Designing an antibody against a WapI family immunity protein

The target, a WapI family immunity protein: MNETIILDTEDKKLSIEYLYNEEEYHTMTFKVESKGFKGKSNFCISKDDLLEILEKIESIITELRGSIEIRDRDSDANICVTLGSLGQLVVHGQIGGSYEDHFLKFKFDSDQTILNKFRDFFKRELF

The starting antibody Fv: VH: QVQLQESGPGLVKPSETLSLTCTVSGFSLRSLYIHWVRQAPGKGLEWLGVIDEDGNTDYNTPFTSRLTISVDTSKNQFSLKLSSVTAADTAVYYCARGMIYYPLHWGQGTLVTVSS VL: EIVLTQSPDFQSVTPKEKVTITCRASQSISTFLHWYQQKPDQSPKLLIKHANQLASGIPSRFSGSGSGTDFTLTINSLEAEDAATYYCQQSKELPPTFGQGTKLEIK

The site is mostly helical. On the target, an acidic stretch carrying Asp48, Glu52, Glu55 and Glu58 lies beside the basic Arg119 and Lys123 and the terminal Phe127. Numbering runs sequentially along each chain, following no antibody scheme. All structures and outcomes here are computed predictions, and none has been measured.

Heavy-chain S31N and D52Y replace a serine that grazes target Glu58 and Arg119 and an aspartate salt-bridged to target Lys123. Would you call the result a stronger or weaker binder than the start? Far weaker, by prediction. The antibody cannot be placed reliably on the target, so contacts offer no explanation, and the two mutations cannot be judged separately.

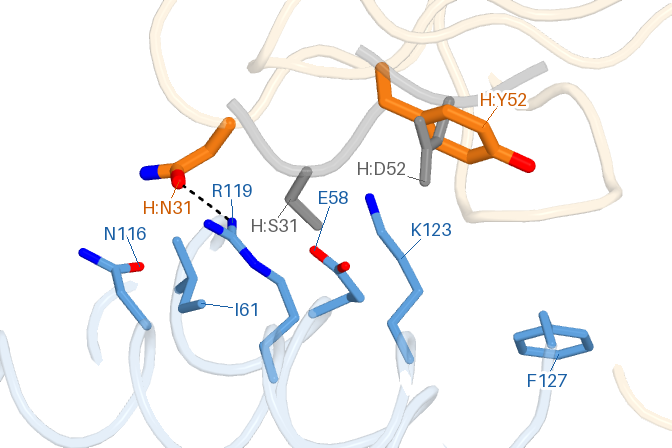
Heavy-chain S31N and D52Y near target Glu58, Arg119 and Lys123, with old side chains gray, new ones orange and target residues blue. Dashes in these pictures mark polar contacts in a single prediction; the discussion ignores those that don't recur across predictions.

Light-chain K92R changes a lysine that forms salt bridges with target Glu24 and Asp48. True or false: this variant would outperform the start? True, it is predicted to bind better, and it becomes the current lead. Arginine keeps both bridges, rests against target Asp48 and adds a backbone hydrogen bond with target Lys47. Its broad, charged tip probably suits this acidic patch enough to offset the nearby lysine's like charge.

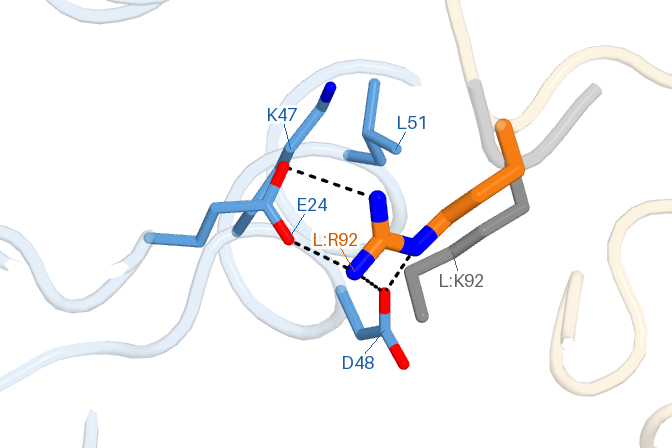
Light-chain K92R with target Glu24, Lys47, Asp48 and Leu51.

Heavy-chain E53D shortens a glutamate paired with target Arg119. Does the antibody attach better than before? No, it is expected to attach about as before, and the current lead stays. The salt bridge goes, but heavy-chain Ser31 gains a hydrogen bond to the same arginine, which may compensate.

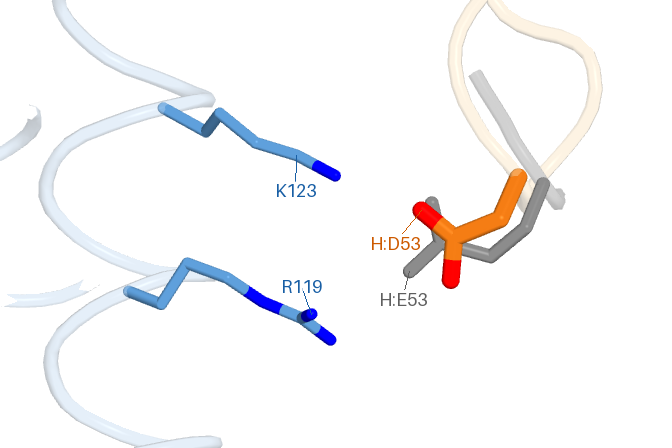
Heavy-chain E53D with target Arg119 and Lys123.

This round combines heavy-chain D52Y with light-chain S30G, replacing the salt-bridge partner of target Lys123 and a serine hydrogen-bonded to target Asp48. Stronger or weaker? Predicted binding is far weaker. The antibody shifts, the tyrosine finds no lasting contact, and the glycine hardly reaches Asp48. Both rounds containing D52Y fare badly, which casts suspicion on it without isolating it.

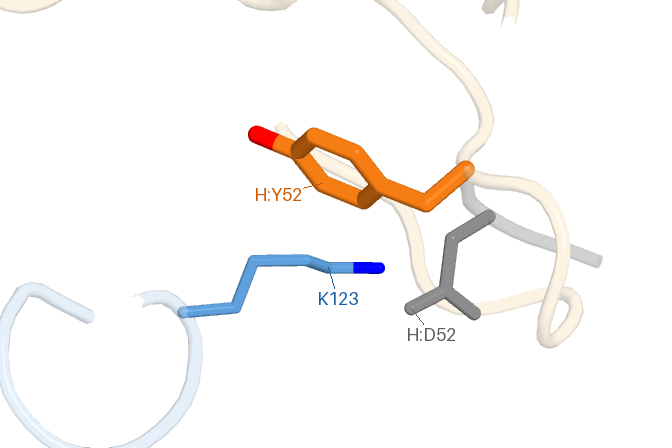
Heavy-chain D52Y with target Lys123.

Light-chain H50R replaces a histidine that lies against target Glu55 and hydrogen-bonds to it. True or false: this would beat the current lead? False, the two roughly tie in prediction, so histidine stays. Arginine forms a salt bridge with Glu55, apparently trading one useful contact for another.

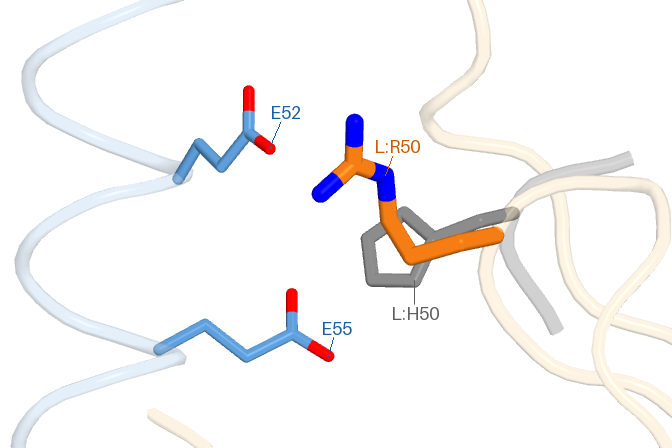
Light-chain H50R with target Glu52 and Glu55.

Heavy-chain D52F puts a phenyl ring in place of the aspartate paired with target Lys123. Does the antibody attach better? No, it is predicted to attach less well. The ring leans on Lys123, but the salt bridge is gone and heavy-chain Tyr33 loses its packing against that lysine. Nonpolar contact seems a poor substitute for the charge pair.

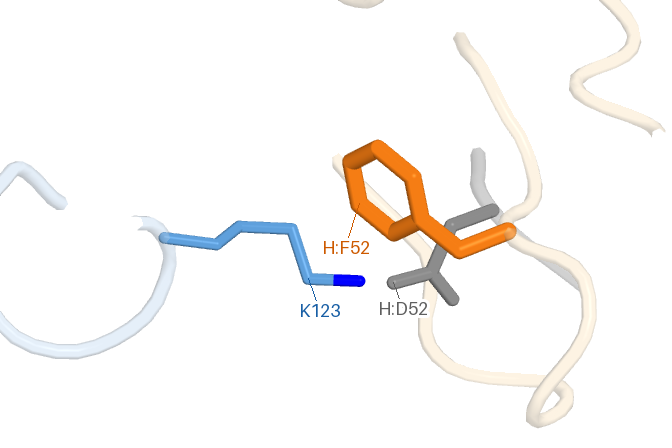
Heavy-chain D52F with target Lys123.

Heavy-chain D52P comes with light-chain S91R, changing the aspartate at target Lys123 and a serine that just brushes target Leu51. Would you expect a stronger or weaker binder? Weaker, as computed. The arginine bridges to target Glu55, but the proline scarcely meets Lys123, and heavy-chain Glu53 loses its bridge to target Arg119. The losses at the basic patch likely outweigh the gain.

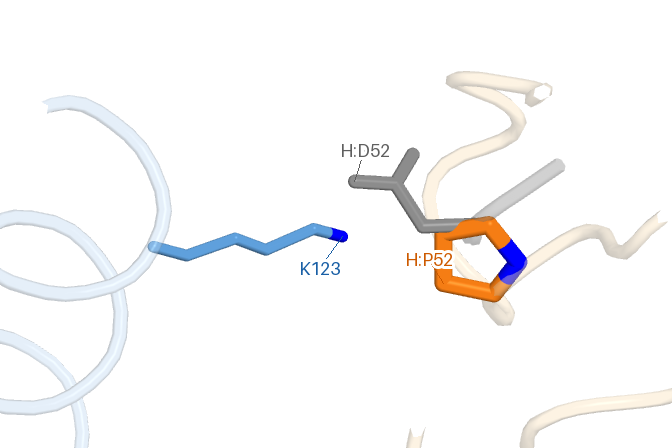
Heavy-chain D52P with target Lys123.

Light-chain H50K swaps the histidine hydrogen-bonded to target Glu55 for lysine. True or false: it would outperform the current lead? False, predicted binding is comparable, and the mutation is not kept. Lysine bridges to both target Glu52 and Glu55. Such pairs may gain little because charged groups must give up water to form them.

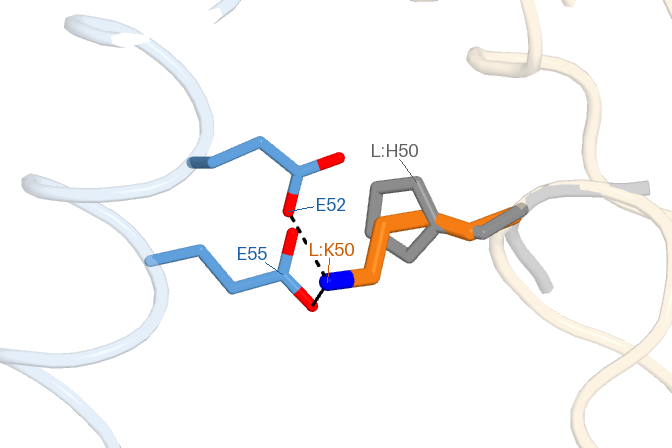
Light-chain H50K with target Glu52 and Glu55.

Heavy-chain L29I alters a leucine with no stable contact to the target. Is attachment any better? No, it is modelled as about the same, and leucine stays. Isoleucine also makes no lasting contact, and the loss of packing between heavy-chain Arg30 and target Ile61 appears to cost little.

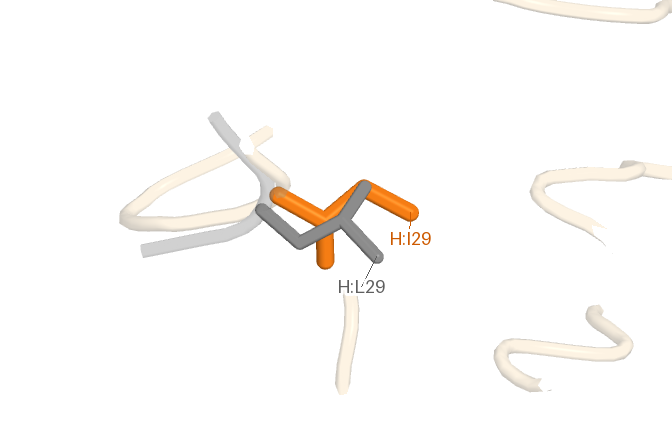
Heavy-chain L29I, with no target residue close enough to draw.

Heavy-chain S31N is paired with light-chain E93I. The serine skims target Glu58 and Arg119, while the glutamate bridges to target Lys47 but sits near the like-charged target Glu24. Stronger or weaker? Stronger, by prediction, and both mutations enter the current lead. The asparagine hydrogen-bonds to target Thr62, Arg119 and the backbone of Glu58, and heavy-chain Glu53 and Asp54 gain bridges to target Lys123. The isoleucine only grazes Lys47 but may relieve repulsion from Glu24. This round alone cannot divide the credit.

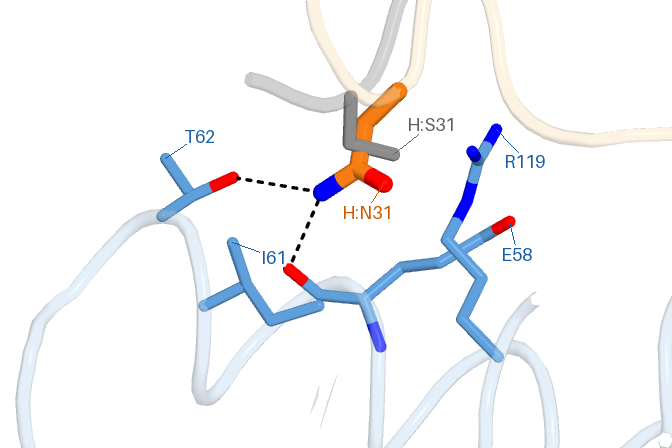
Heavy-chain S31N with target Glu58, Ile61, Thr62 and Arg119.

Heavy-chain D58K reverses the charge of an aspartate resting against target Phe127. True or false: this would outperform the current lead? True, it is predicted to bind better and is carried forward. Lysine keeps the packing and hydrogen-bonds to the backbone of Phe127, while heavy-chain Ile100 exchanges target Leu54 for Leu126. Since Phe127 ends the target chain, its terminal carboxylate plausibly favors a positive neighbor.

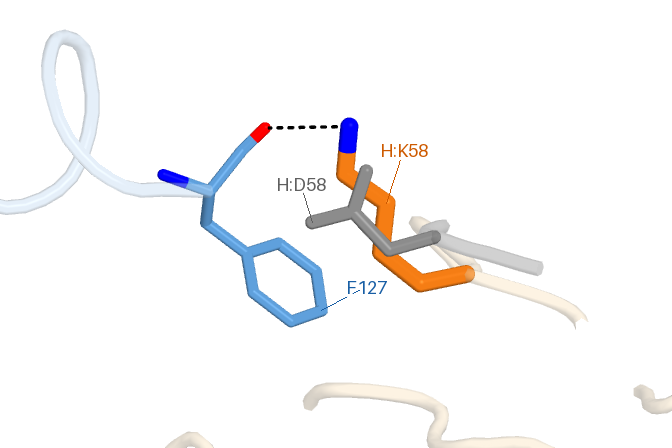
Heavy-chain D58K with target Phe127.

Heavy-chain D52I replaces an aspartate that now lies against target Lys123 and Phe127 while still bridging to the lysine. Does the antibody attach better? No, it is expected to attach far less well. Isoleucine touches both residues but cannot pair charges, and heavy-chain Tyr33 loses its hold on target Glu58. Again, the negative charge appears to matter more than filling the space.

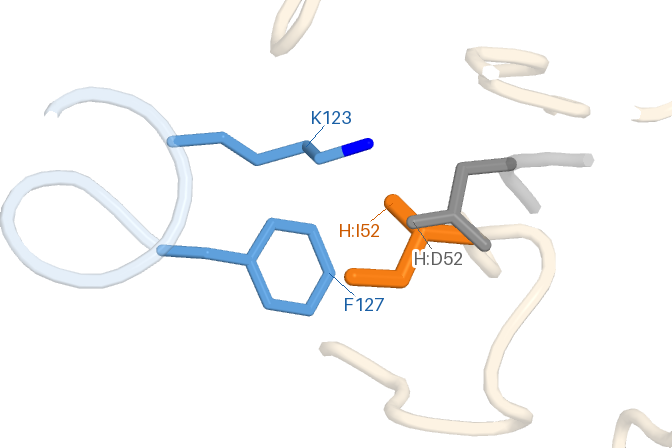
Heavy-chain D52I with target Lys123 and Phe127.

Heavy-chain N31S restores serine where asparagine contacts target Glu58, Ile61 and Arg119, hydrogen-bonding to the arginine. Stronger or weaker? Neither; predicted binding is comparable, and asparagine stays. Serine makes the same hydrogen bond and gives up only Ile61. This suggests that light-chain E93I supplies much of the earlier paired gain.

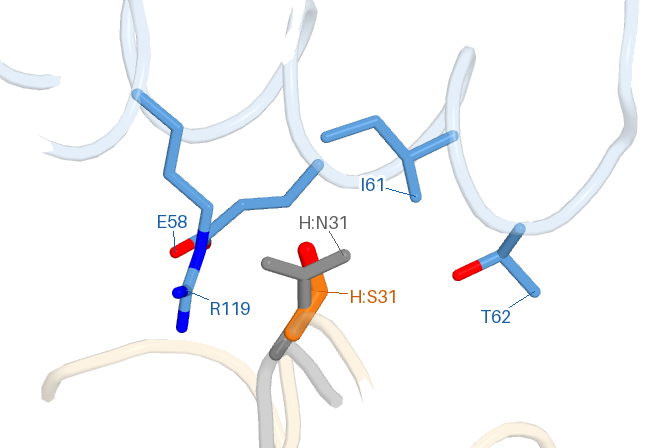
Heavy-chain N31S with target Glu58, Ile61, Thr62 and Arg119.

Heavy-chain K58Y and I100Y replace the lysine bonded to the backbone of target Phe127 and an isoleucine nestled against target Leu126 and Phe127. True or false: the pair would beat the current lead? False, it is predicted to bind far worse. Heavy-chain Tyr58 makes no lasting contact, and although heavy-chain Tyr100 meets Phe127, heavy-chain Tyr33, Val50 and Asp52 all lose it. The pocket around that ring seems disrupted, by either mutation or both.

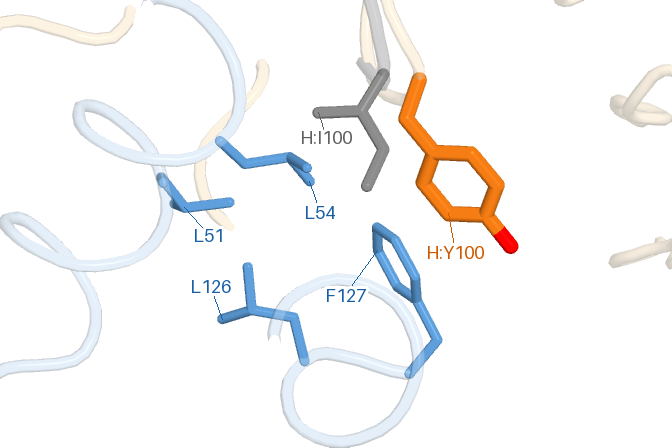
Heavy-chain I100Y with target Leu51, Leu54, Leu126 and Phe127.

Heavy-chain Y101E comes with light-chain H50Q. The tyrosine lies against target Phe127 and hydrogen-bonds to the backbone of target Leu126, while the histidine bonds to target Glu55. Is attachment better? No, computed attachment is far worse. The antibody shifts, and both new side chains make only glancing contact. A glutamate may be unwelcome between hydrophobic residues and Glu55, though H50Q could share the blame.

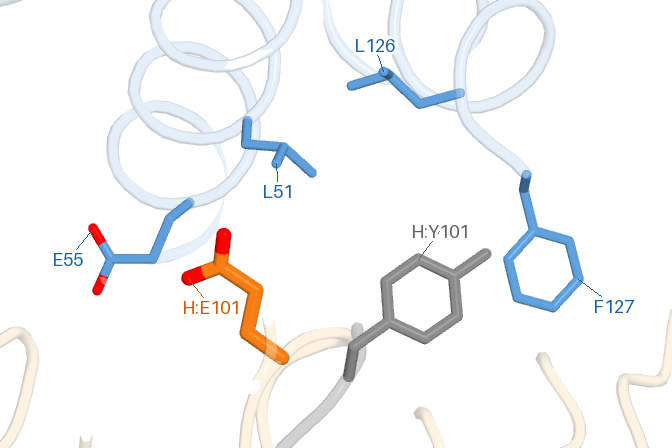
Heavy-chain Y101E with target Leu51, Glu55, Leu126 and Phe127.

Heavy-chain N31E puts an acid where asparagine touches target Glu58 and Ile61 and hydrogen-bonds to target Arg119. Would you call this stronger or weaker? Neither; expected binding is about the same, and the current lead stands. Glutamate rests against Ile61 and Arg119 without forming a salt bridge. The position seems to tolerate several polar side chains.

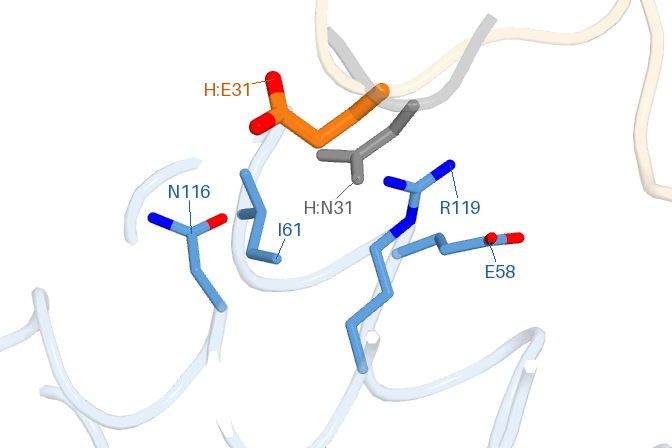
Heavy-chain N31E with target Glu58, Ile61, Asn116 and Arg119.

Heavy-chain Y101L changes only the tyrosine that meets target Phe127 and the backbone of Leu126. True or false: it would outperform the current lead? False, predicted binding is far weaker. Leucine still touches Phe127 but lacks the hydrogen bond, and heavy-chain Tyr33 and Val50 lose contact with that ring. Tyrosine's ring and hydroxyl probably help hold the target's end in place.

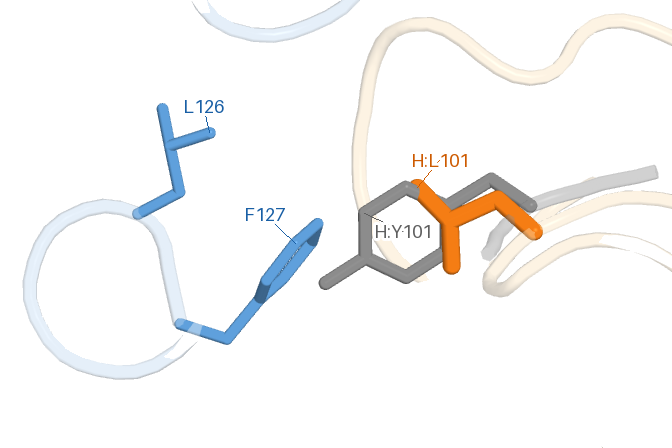
Heavy-chain Y101L with target Leu126 and Phe127.

The best design overall carries heavy-chain S31N and D58K with light-chain K92R and E93I. It is predicted to bind far better than the start, with a confidently modelled interface.

Its sequence: VH: QVQLQESGPGLVKPSETLSLTCTVSGFSLRNLYIHWVRQAPGKGLEWLGVIDEDGNTKYNTPFTSRLTISVDTSKNQFSLKLSSVTAADTAVYYCARGMIYYPLHWGQGTLVTVSS VL: EIVLTQSPDFQSVTPKEKVTITCRASQSISTFLHWYQQKPDQSPKLLIKHANQLASGIPSRFSGSGSGTDFTLTINSLEAEDAATYYCQQSRILPPTFGQGTKLEIK

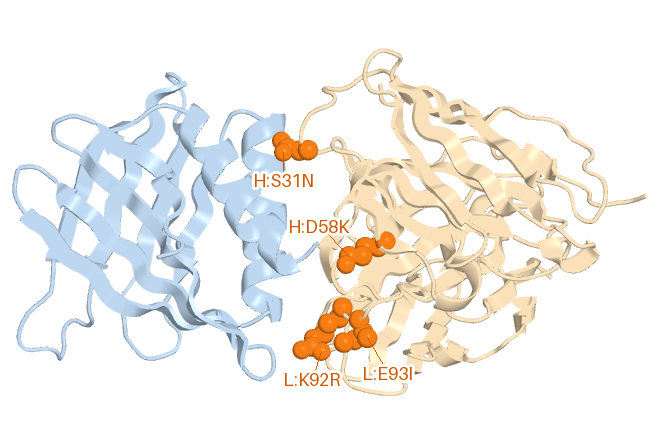
The whole final complex, with the target pale blue, the antibody pale orange and side chains that differ from the start as orange spheres.

The predictions favor a binder that encloses target Phe127 and matches the charges around it. Heavy-chain Tyr33, Val50, Ile100 and Tyr101 line that pocket, with heavy-chain Tyr101 and Lys58 donating hydrogen bonds to the target's terminal backbone. Heavy-chain position 52 calls for a small acid facing target Lys123, as every variant lacking the aspartate fares worse. Near target Glu24 and Asp48, the predictions favor arginine at light-chain 92 and, less certainly, an uncharged residue at light-chain 93.

There is more freedom at light-chain 50, where histidine, lysine and arginine serve target Glu55 about equally, and at heavy-chain 31, which accepts serine, asparagine or glutamate. The changes to avoid are hydrophobic or aromatic replacements at heavy-chain 52, loss of the tyrosine at heavy-chain 101, and tyrosines placed together at heavy-chain 58 and 100.